The target is a eukaryotic BolA-like protein.

Target sequence: MESTGGPVAETIQRKIRTGAEPQHLEIVNESYMHNVPKGSETHFRVVVVSKKFEGMPLIKRHKLIYGLLEEELASGVHALAIEAKTPAQWESSDQTPKTSPACRGGFGK

Starting minibinder: NMKRLVKKFEKLVERFEEMGLEDYLDKALKMNDILYVIAKTDNLEQKIKLYKKLKRQLRKLKRMAKPEYRDEVEEFEELVEEMKEEIEALQ

In silico complex, binder last:
Amino acid sequence: MESTGGPVAETIQRKIRTGAEPQHLEIVNESYMHNVPKGSETHFRVVVVSKKFEGMPLIKRHKLIYGLLEEELASGVHALAIEAKTPAQWESSDQTPKTSPACRGGFGK
Amino acid sequence: NMKRLVKKFEKLVERFEEMGLEDYLDKALKMNDILYVIAKTDNLEQKIKLYKKLKRQLRKLKRMAKPEYRDEVEEFEELVEEMKEEIEALQ
Repeated sequence: MESTGGPVAETIQRKIRTGAEPQHLEIVNESYMHNVPKGSETHFRVVVVSKKFEGMPLIKRHKLIYGLLEEELASGVHALAIEAKTPAQWESSDQTPKTSPACRGGFGK
Repeated sequence: NMKRLVKKFEKLVERFEEMGLEDYLDKALKMNDILYVIAKTDNLEQKIKLYKKLKRQLRKLKRMAKPEYRDEVEEFEELVEEMKEEIEALQ
């Protein structure tokens, strides 16, 4: 069960793979960026690219991911930053700057 | 009751997405993520810490808000205040 990520990261990966069936998945432990003990698994950023998100508003995509991770959010995960895209949206963002190309003037994302 | 607040908050976030307000949507999604964790964690200290984060995001949303979206921003503010009351009830 040992891997390059800690046990919480492994659990998150497994649950998202099962429940969202992503074509692309990134899981990043960002706890080191916060005032928490070294080695903590409390703050995560996830990138989930899935065909299941087609036709689904962003808030519903976030809710799907939260639902998969209820146990982790109830106990040890304090923050979860989610990027949830369709494959078409992911392919489009990979080919353009990370700044918000759909709207000029400093959206910041 | 936190569940109902989360549901109401989700509807407001969905409205910004339908209106194509990407800057507002980005802020509202961050607030929704925080609020959802507040509702799910069983750690009161963490709820209080996250509520402070939520208030900071609300202030940013209020600062950027144009007058034509004031009603929506006030709805977010009312829900954030209700979340405060729910957390205080746990103390």

All structures and binding effects here are computed, and however plausible, none has been measured.

## Mutant 1: positions 17 and 37

The starting binder, the first baseline, receives arginine in place of Glu17 and glutamate in place of Val37. Glu17 lies against target Pro57 and Leu58 and hydrogen-bonds to the Leu58 backbone, while Val37 rests on target His78.

Predicted affinity decreases sharply, and neither substitution is kept. No reliable bound arrangement emerges. Arginine probably cannot replace glutamate as a hydrogen-bond acceptor, but either substitution could be responsible.

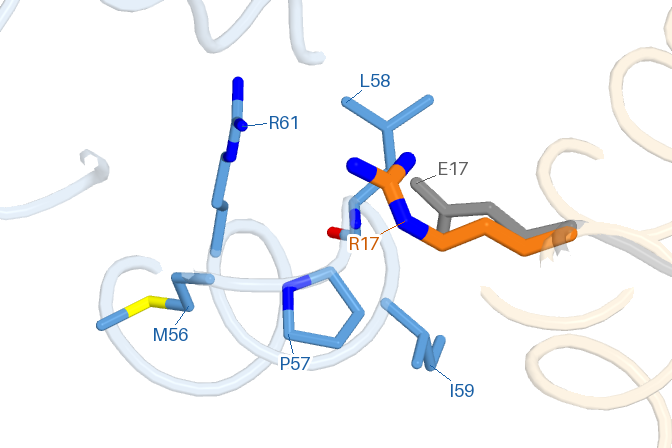
Arginine in place of Glu17, overlaid on the earlier pose near target Pro57 and Leu58, with the old side chain gray, the new one orange and target residues blue. The close-ups each come from a single predicted structure, whose polar contacts are dashed; a bond that most other predictions lack is treated as absent in the text.

## Mutant 2: position 42

Histidine goes in place of Asp42, a binder loop residue that grazes target Ala74.

Predicted affinity is essentially unchanged, so the baseline stays. Histidine sits more fully against Ala74, but that contact appears to be worth little.

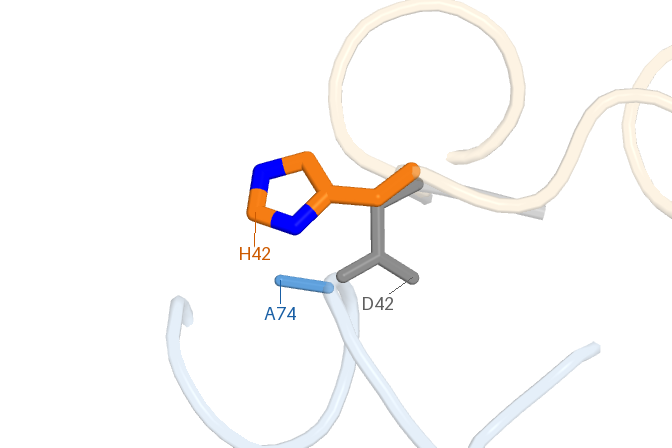
Histidine in place of Asp42, beside target Ala74.

## Mutant 3: positions 29 and 46

This mutant has asparagine in place of Leu29 and valine in place of Gln46. Leu29, on the binder's second helix, nestles against target Leu58, Ile59 and His62; Gln46, on the third, meets target His78.

It is far inferior by the score and is set aside. Its placement on the target is uncertain. Polar asparagine likely suits the largely hydrophobic patch poorly, although valine may share the blame.

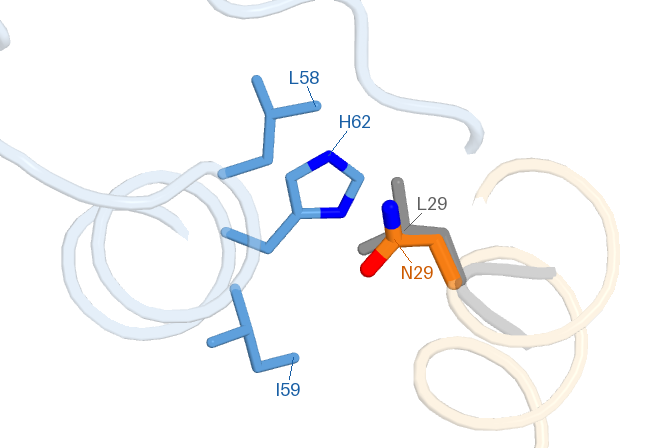
Asparagine in place of Leu29, overlaid on the earlier pose with target Leu58, Ile59 and His62.

## Mutant 4: positions 13 and 37

The binder takes tryptophan in place of Val13, which touches target Ile59, and glutamine in place of Val37, which touches target His78.

The result is expected to be a much weaker binder, and both valines stay. With no dependable pose, the cause is open: tryptophan may crowd Ile59, or position 37 may need a compact, nonpolar side chain.

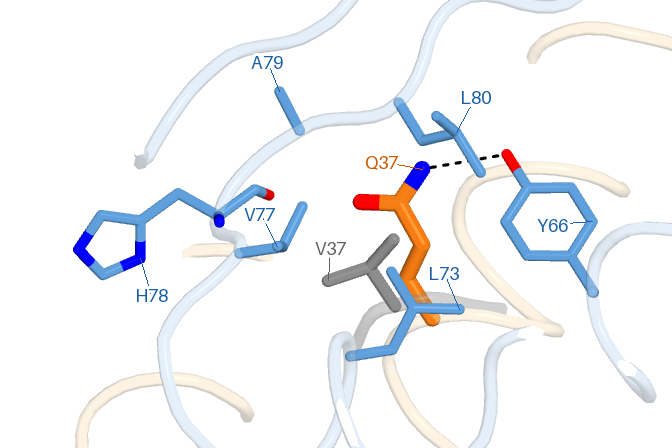
Glutamine in place of Val37, near target Val77, His78 and Ala79.

## Mutant 5: positions 25 and 74

The substitutions are valine in place of Leu25, which brushes target Leu58, and arginine in place of Glu74, which sits on the binder's fourth helix without any lasting target contact.

The modelled interaction gets stronger, making this the baseline. Val25 still only brushes Leu58, and Arg74 finds no regular partner, so the contacts do not explain the gain.

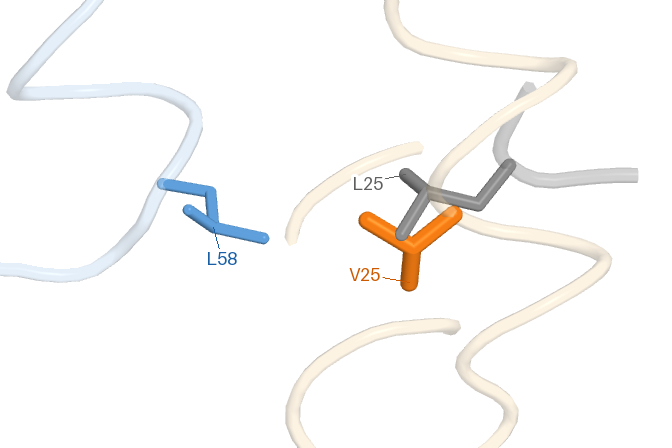
Valine in place of Leu25, beside target Leu58.

## Mutant 6: positions 36 and 46

Aspartate goes in place of Tyr36, and threonine in place of Gln46. The binder's tyrosine leans on target Tyr66 and Leu73, and in this baseline its glutamine hydrogen-bonds to target His78.

The predicted effect is negative, and the baseline holds. Asp36 forms a salt bridge with target Lys63 and still touches Tyr66 but loses Leu73; Thr46 meets His78 without the hydrogen bond. Binder Asn32 and Asp33 lose hydrogen bonds to Tyr66, and binder Lys40 loses its salt bridge to target Glu70. New ion pairs, including binder Glu14 with target Lys60, apparently cannot make up for this.

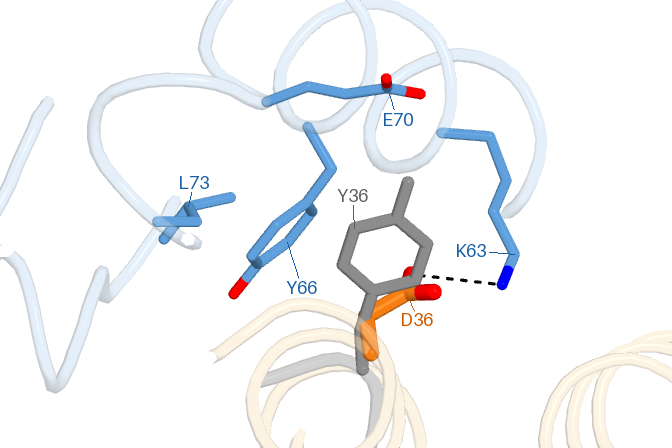
Aspartate in place of Tyr36, among target Lys63, Tyr66, Glu70 and Leu73.

## Mutant 7: position 22

The only substitution is methionine in place of Glu22, a residue on the binder's second helix with no persistent target contact.

Predicted affinity increases, and Met22 is carried forward. It makes light contact with target Leu58. A flexible, nonpolar side chain may extend the hydrophobic cover there, though so small a contact is only a tentative explanation.

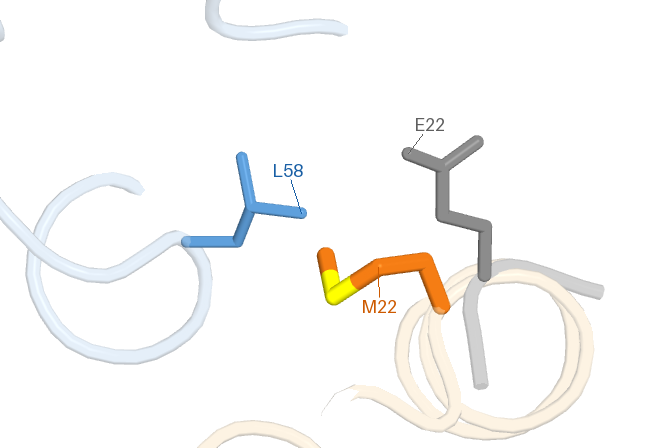
Methionine in place of Glu22, near target Leu58.

## Mutant 8: position 41

Aspartate is tried in place of Thr41, a binder loop residue that just reaches target Leu73.

This mutant is superior by the score and becomes the baseline. Asp41 rests against target His78 and hydrogen-bonds to it, while binder Gln46 gives up its own bond to that residue. The carboxylate may be the better partner for the histidine ring.

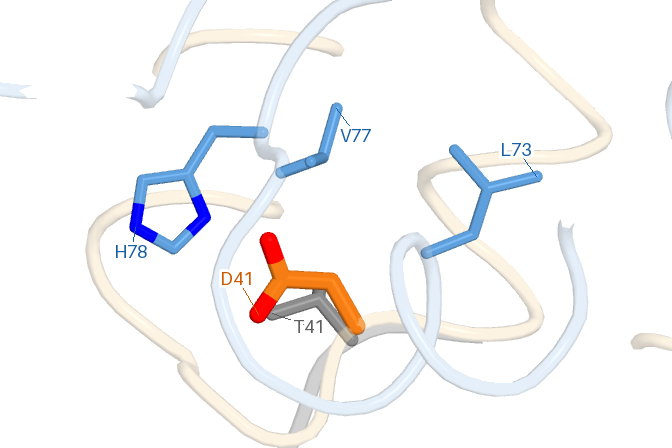
Aspartate in place of Thr41, with target Leu73, Val77 and His78.

## Mutant 9: positions 10 and 41

Here the binder has aspartate in place of Glu10 and lysine in place of Asp41. Glu10 lies along target Ile59 and Lys63, forming a salt bridge with the latter, and Asp41 bonds to target His78.

The modelled interaction gets much weaker, so both are dropped. Asp10 retains the salt bridge, and Lys41 trades the His78 hydrogen bond for bonds to the target backbone at Leu73, Ser75 and Val77. Binder Asp33 no longer packs against target Ile82, and binder Tyr36 loses a hydrogen bond to target Glu70. Either the shorter acid or the lysine may pull the second helix out of register.

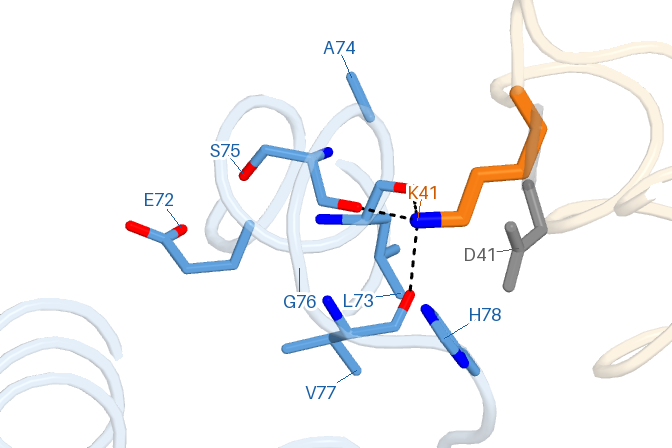
Lysine in place of Asp41, beside the target stretch from Glu72 to His78.

## Mutant 10: position 10

Histidine goes in place of Glu10, the binder's contact with target Ile59 and Lys63.

Predicted affinity decreases greatly, and glutamate stays. His10 touches Ile59 but loses Lys63, and the packing of binder Asp33 against target Ile82 also goes. As a lone substitution, this suggests that a negative charge facing Lys63 matters.

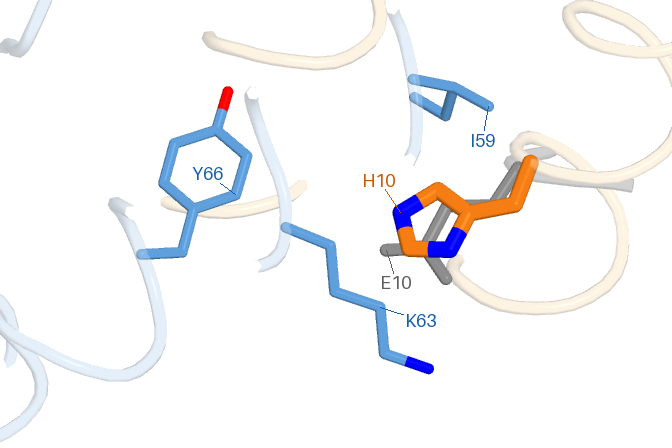
Histidine in place of Glu10, with target Ile59, Lys63 and Tyr66.

## Mutant 11: position 33

The binder receives serine in place of Asp33, which touches target Tyr66 and Ile82 and hydrogen-bonds to target His62, Tyr66 and the Ile82 backbone.

This is expected to be a weaker binder and is not kept. Ser33 retains only its packing and backbone hydrogen bond with Tyr66. Binder Asn32 loses its bond to Tyr66, while binder Glu14 pairs with target Lys60. Serine is probably too short to bridge the partners that the carboxylate joins.

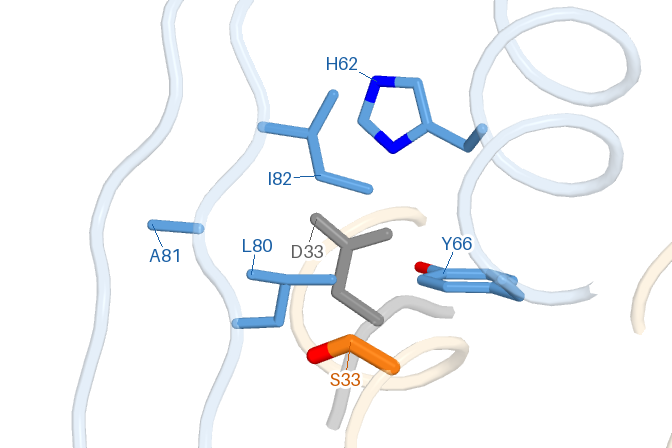
Serine in place of Asp33, among target His62, Tyr66 and Ile82.

## Mutant 12: positions 10 and 17

Glutamine goes in place of Glu10, the partner of target Lys63, and tryptophan in place of Glu17, which bonds to the backbone of target Leu58.

The predicted effect is strongly negative, leaving the baseline as it is. Both new residues keep their neighbors, but the salt bridge and the backbone hydrogen bond disappear. Packing alone seems insufficient, though the two losses cannot be weighed separately.

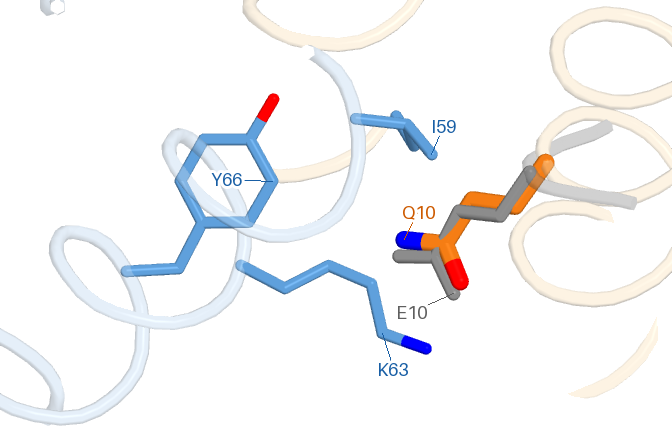
Glutamine in place of Glu10, with target Ile59, Lys63 and Tyr66.

## Mutant 13: positions 17 and 36

This mutant carries aspartate in place of Glu17 and glutamate in place of Tyr36. Binder Glu17 engages target Pro57 and Leu58, while binder Tyr36 lies on target Tyr66 and Leu73 and bonds to Glu70.

By the score it is far inferior, and it is discarded. Asp17 only skims Pro57, apparently too short to reach the Leu58 backbone. Glu36 keeps Tyr66 alone, and binder Lys40 loses its salt bridge to Glu70, perhaps because another acid now sits nearby.

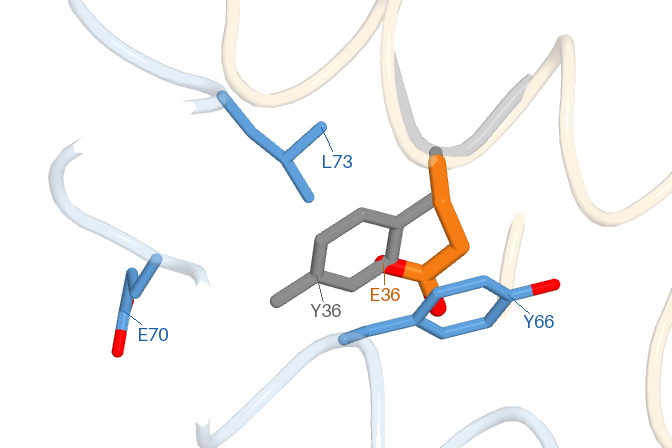
Glutamate in place of Tyr36, near target Tyr66, Glu70 and Leu73.

## Mutant 14: positions 14 and 36

The binder takes leucine in place of Glu14, which touches target Ile59, and serine in place of Tyr36, which engages target Tyr66, Glu70 and Leu73.

The modelled interaction gets weaker, and neither is retained. The binder docks differently, with Leu14 against target Leu58, Ile59 and His62 and Ser36 lacking a stable contact. Losing the aromatic anchor while adding a hydrophobic residue elsewhere may favor this shift.

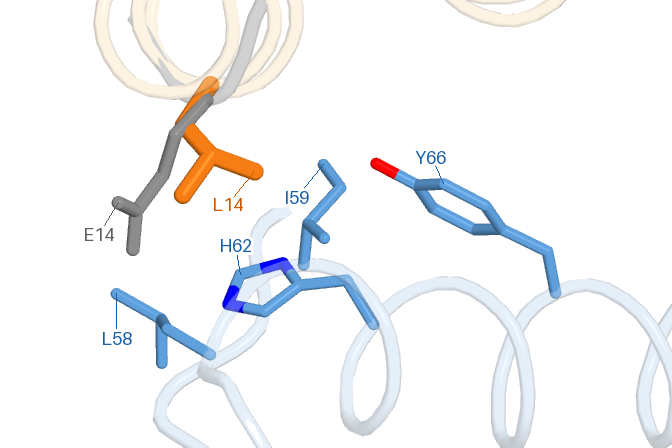
Leucine in place of Glu14, with the old binder overlaid on the new pose near target Leu58, Ile59 and His62.

## Mutant 15: position 32

Phenylalanine goes in place of Asn32, a binder residue that touches target Ile59 and hydrogen-bonds to target Tyr66.

A large decrease in predicted affinity follows, so asparagine stays. The ring reaches target Ile59, Lys63 and Tyr66 but cannot make the hydrogen bond, and binder Asp33 loses its packing with target Ile82. The added bulk may disturb a close fit.

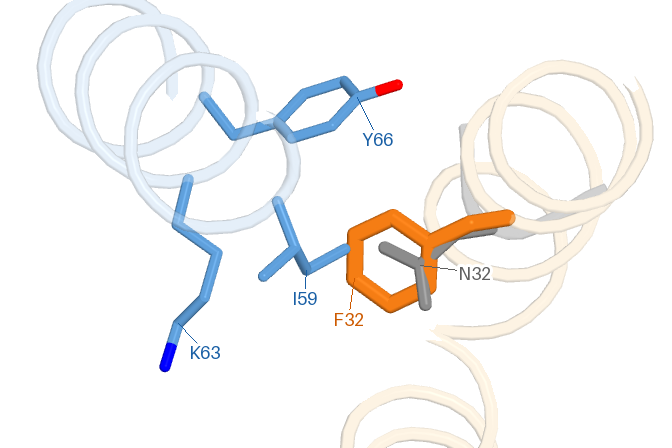
Phenylalanine in place of Asn32, among target Ile59, Lys63 and Tyr66.

## Mutant 16: positions 40 and 46

The substitutions are arginine in place of Lys40, which forms a salt bridge with target Glu70, and asparagine in place of Gln46, which rests on target His78.

The predicted effect is positive, and both join the baseline. Arg40 preserves the salt bridge, while Asn46 stays on His78 and adds a hydrogen bond to its backbone. That bond is a plausible source of the gain, but arginine may also contribute.

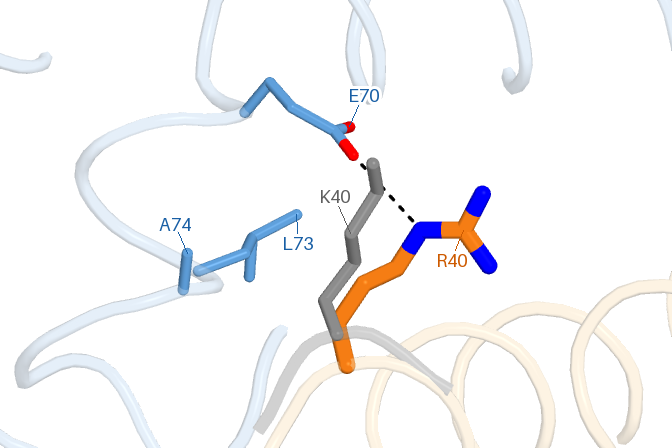
Arginine in place of Lys40, near target Glu70, Leu73 and Ala74.

## Mutant 17: positions 10 and 50

Glutamine in place of Glu10 is now paired with valine in place of Leu50. The binder's glutamate pairs with target Lys63, and its leucine grazes target His78 and Ala79.

The mutant is expected to be a far weaker binder and is dropped. Gln10 again lacks the salt bridge, Val50 grazes only His78, and binder Asn32 leaves target Ile59. Binder Asn46 bonds to the His78 side chain instead of its backbone. The missing charge is a likely cause, given Mutant 10, though it is not isolated here.

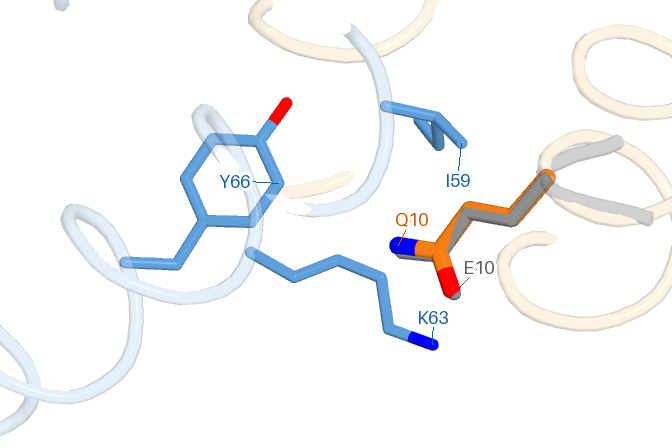
Glutamine in place of Glu10, beside target Ile59, Lys63 and Tyr66.

## Mutant 18: positions 29 and 36

Tyrosine goes in place of Leu29, which fits against target Leu58, Ile59 and His62, and isoleucine in place of Tyr36, which engages target Tyr66, Glu70 and Leu73.

Predicted affinity decreases steeply, and the baseline stands. No trustworthy pose is found. Tyrosine may be too large at position 29, and isoleucine offers neither a ring nor a hydroxyl at 36.

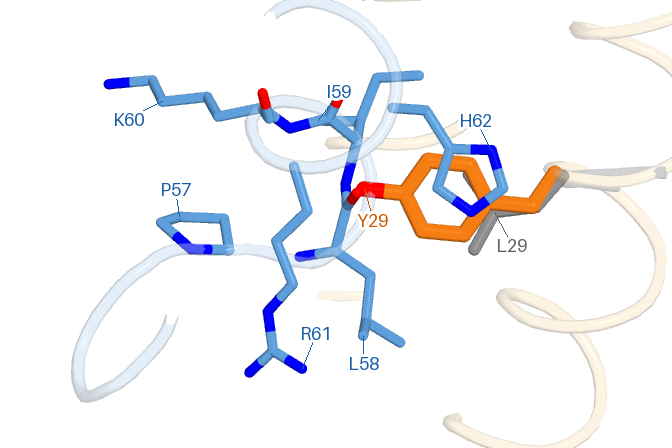
Tyrosine in place of Leu29, overlaid on the earlier pose with target Leu58, Ile59 and His62.

## The resulting design

Mutant 16 is the best overall, far superior to the start by the score. It carries the substituted residues Met22, Val25, Arg40, Asp41, Asn46 and Arg74.

Final sequence: NMKRLVKKFEKLVERFEEMGLMDYVDKALKMNDILYVIARDDNLENKIKLYKKLKRQLRKLKRMAKPEYRDEVREFEELVEEMKEEIEALQ

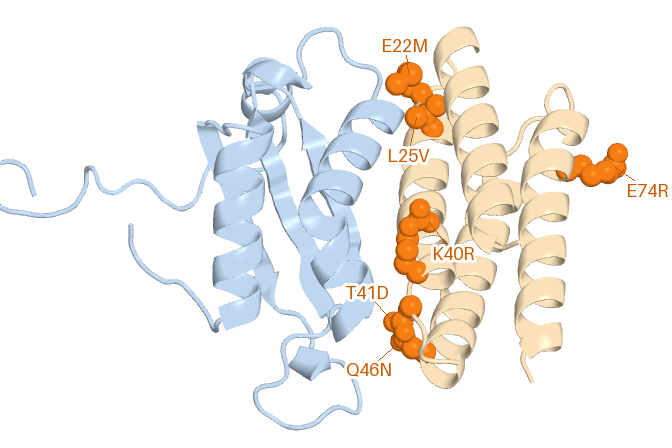
The final complex, with the target pale blue, the binder pale orange and the side chains that differ from the start as orange spheres.

## What the predictions favor

Around target Leu58 and Ile59, the predictions favor moderately sized nonpolar side chains: binder Leu29, with Met22 and Val25 at the edge. Glutamates on the binder's first helix flank this patch, Glu10 pairing with target Lys63 and Glu17 reaching the Leu58 backbone. Both charge and length seem to matter, though only histidine at position 10 is tested alone.

Around target Tyr66, they favor short hydrogen-bonding residues, binder Asn32 and Asp33, next to an aromatic Tyr36, with a positive residue at binder position 40 facing target Glu70. Target His78 is best served by binder Asp41 and Asn46 as polar partners, alongside a compact Val37.

The predictions argue against removing or shortening the acids at binder positions 10, 17 and 33, or putting a bulky ring at 32. Every mutant that replaces Leu29, Tyr36 or Val37 is also inferior by the score, although each includes a second substitution. Added contacts bring no assured gain in predicted affinity, especially when they displace these polar anchors.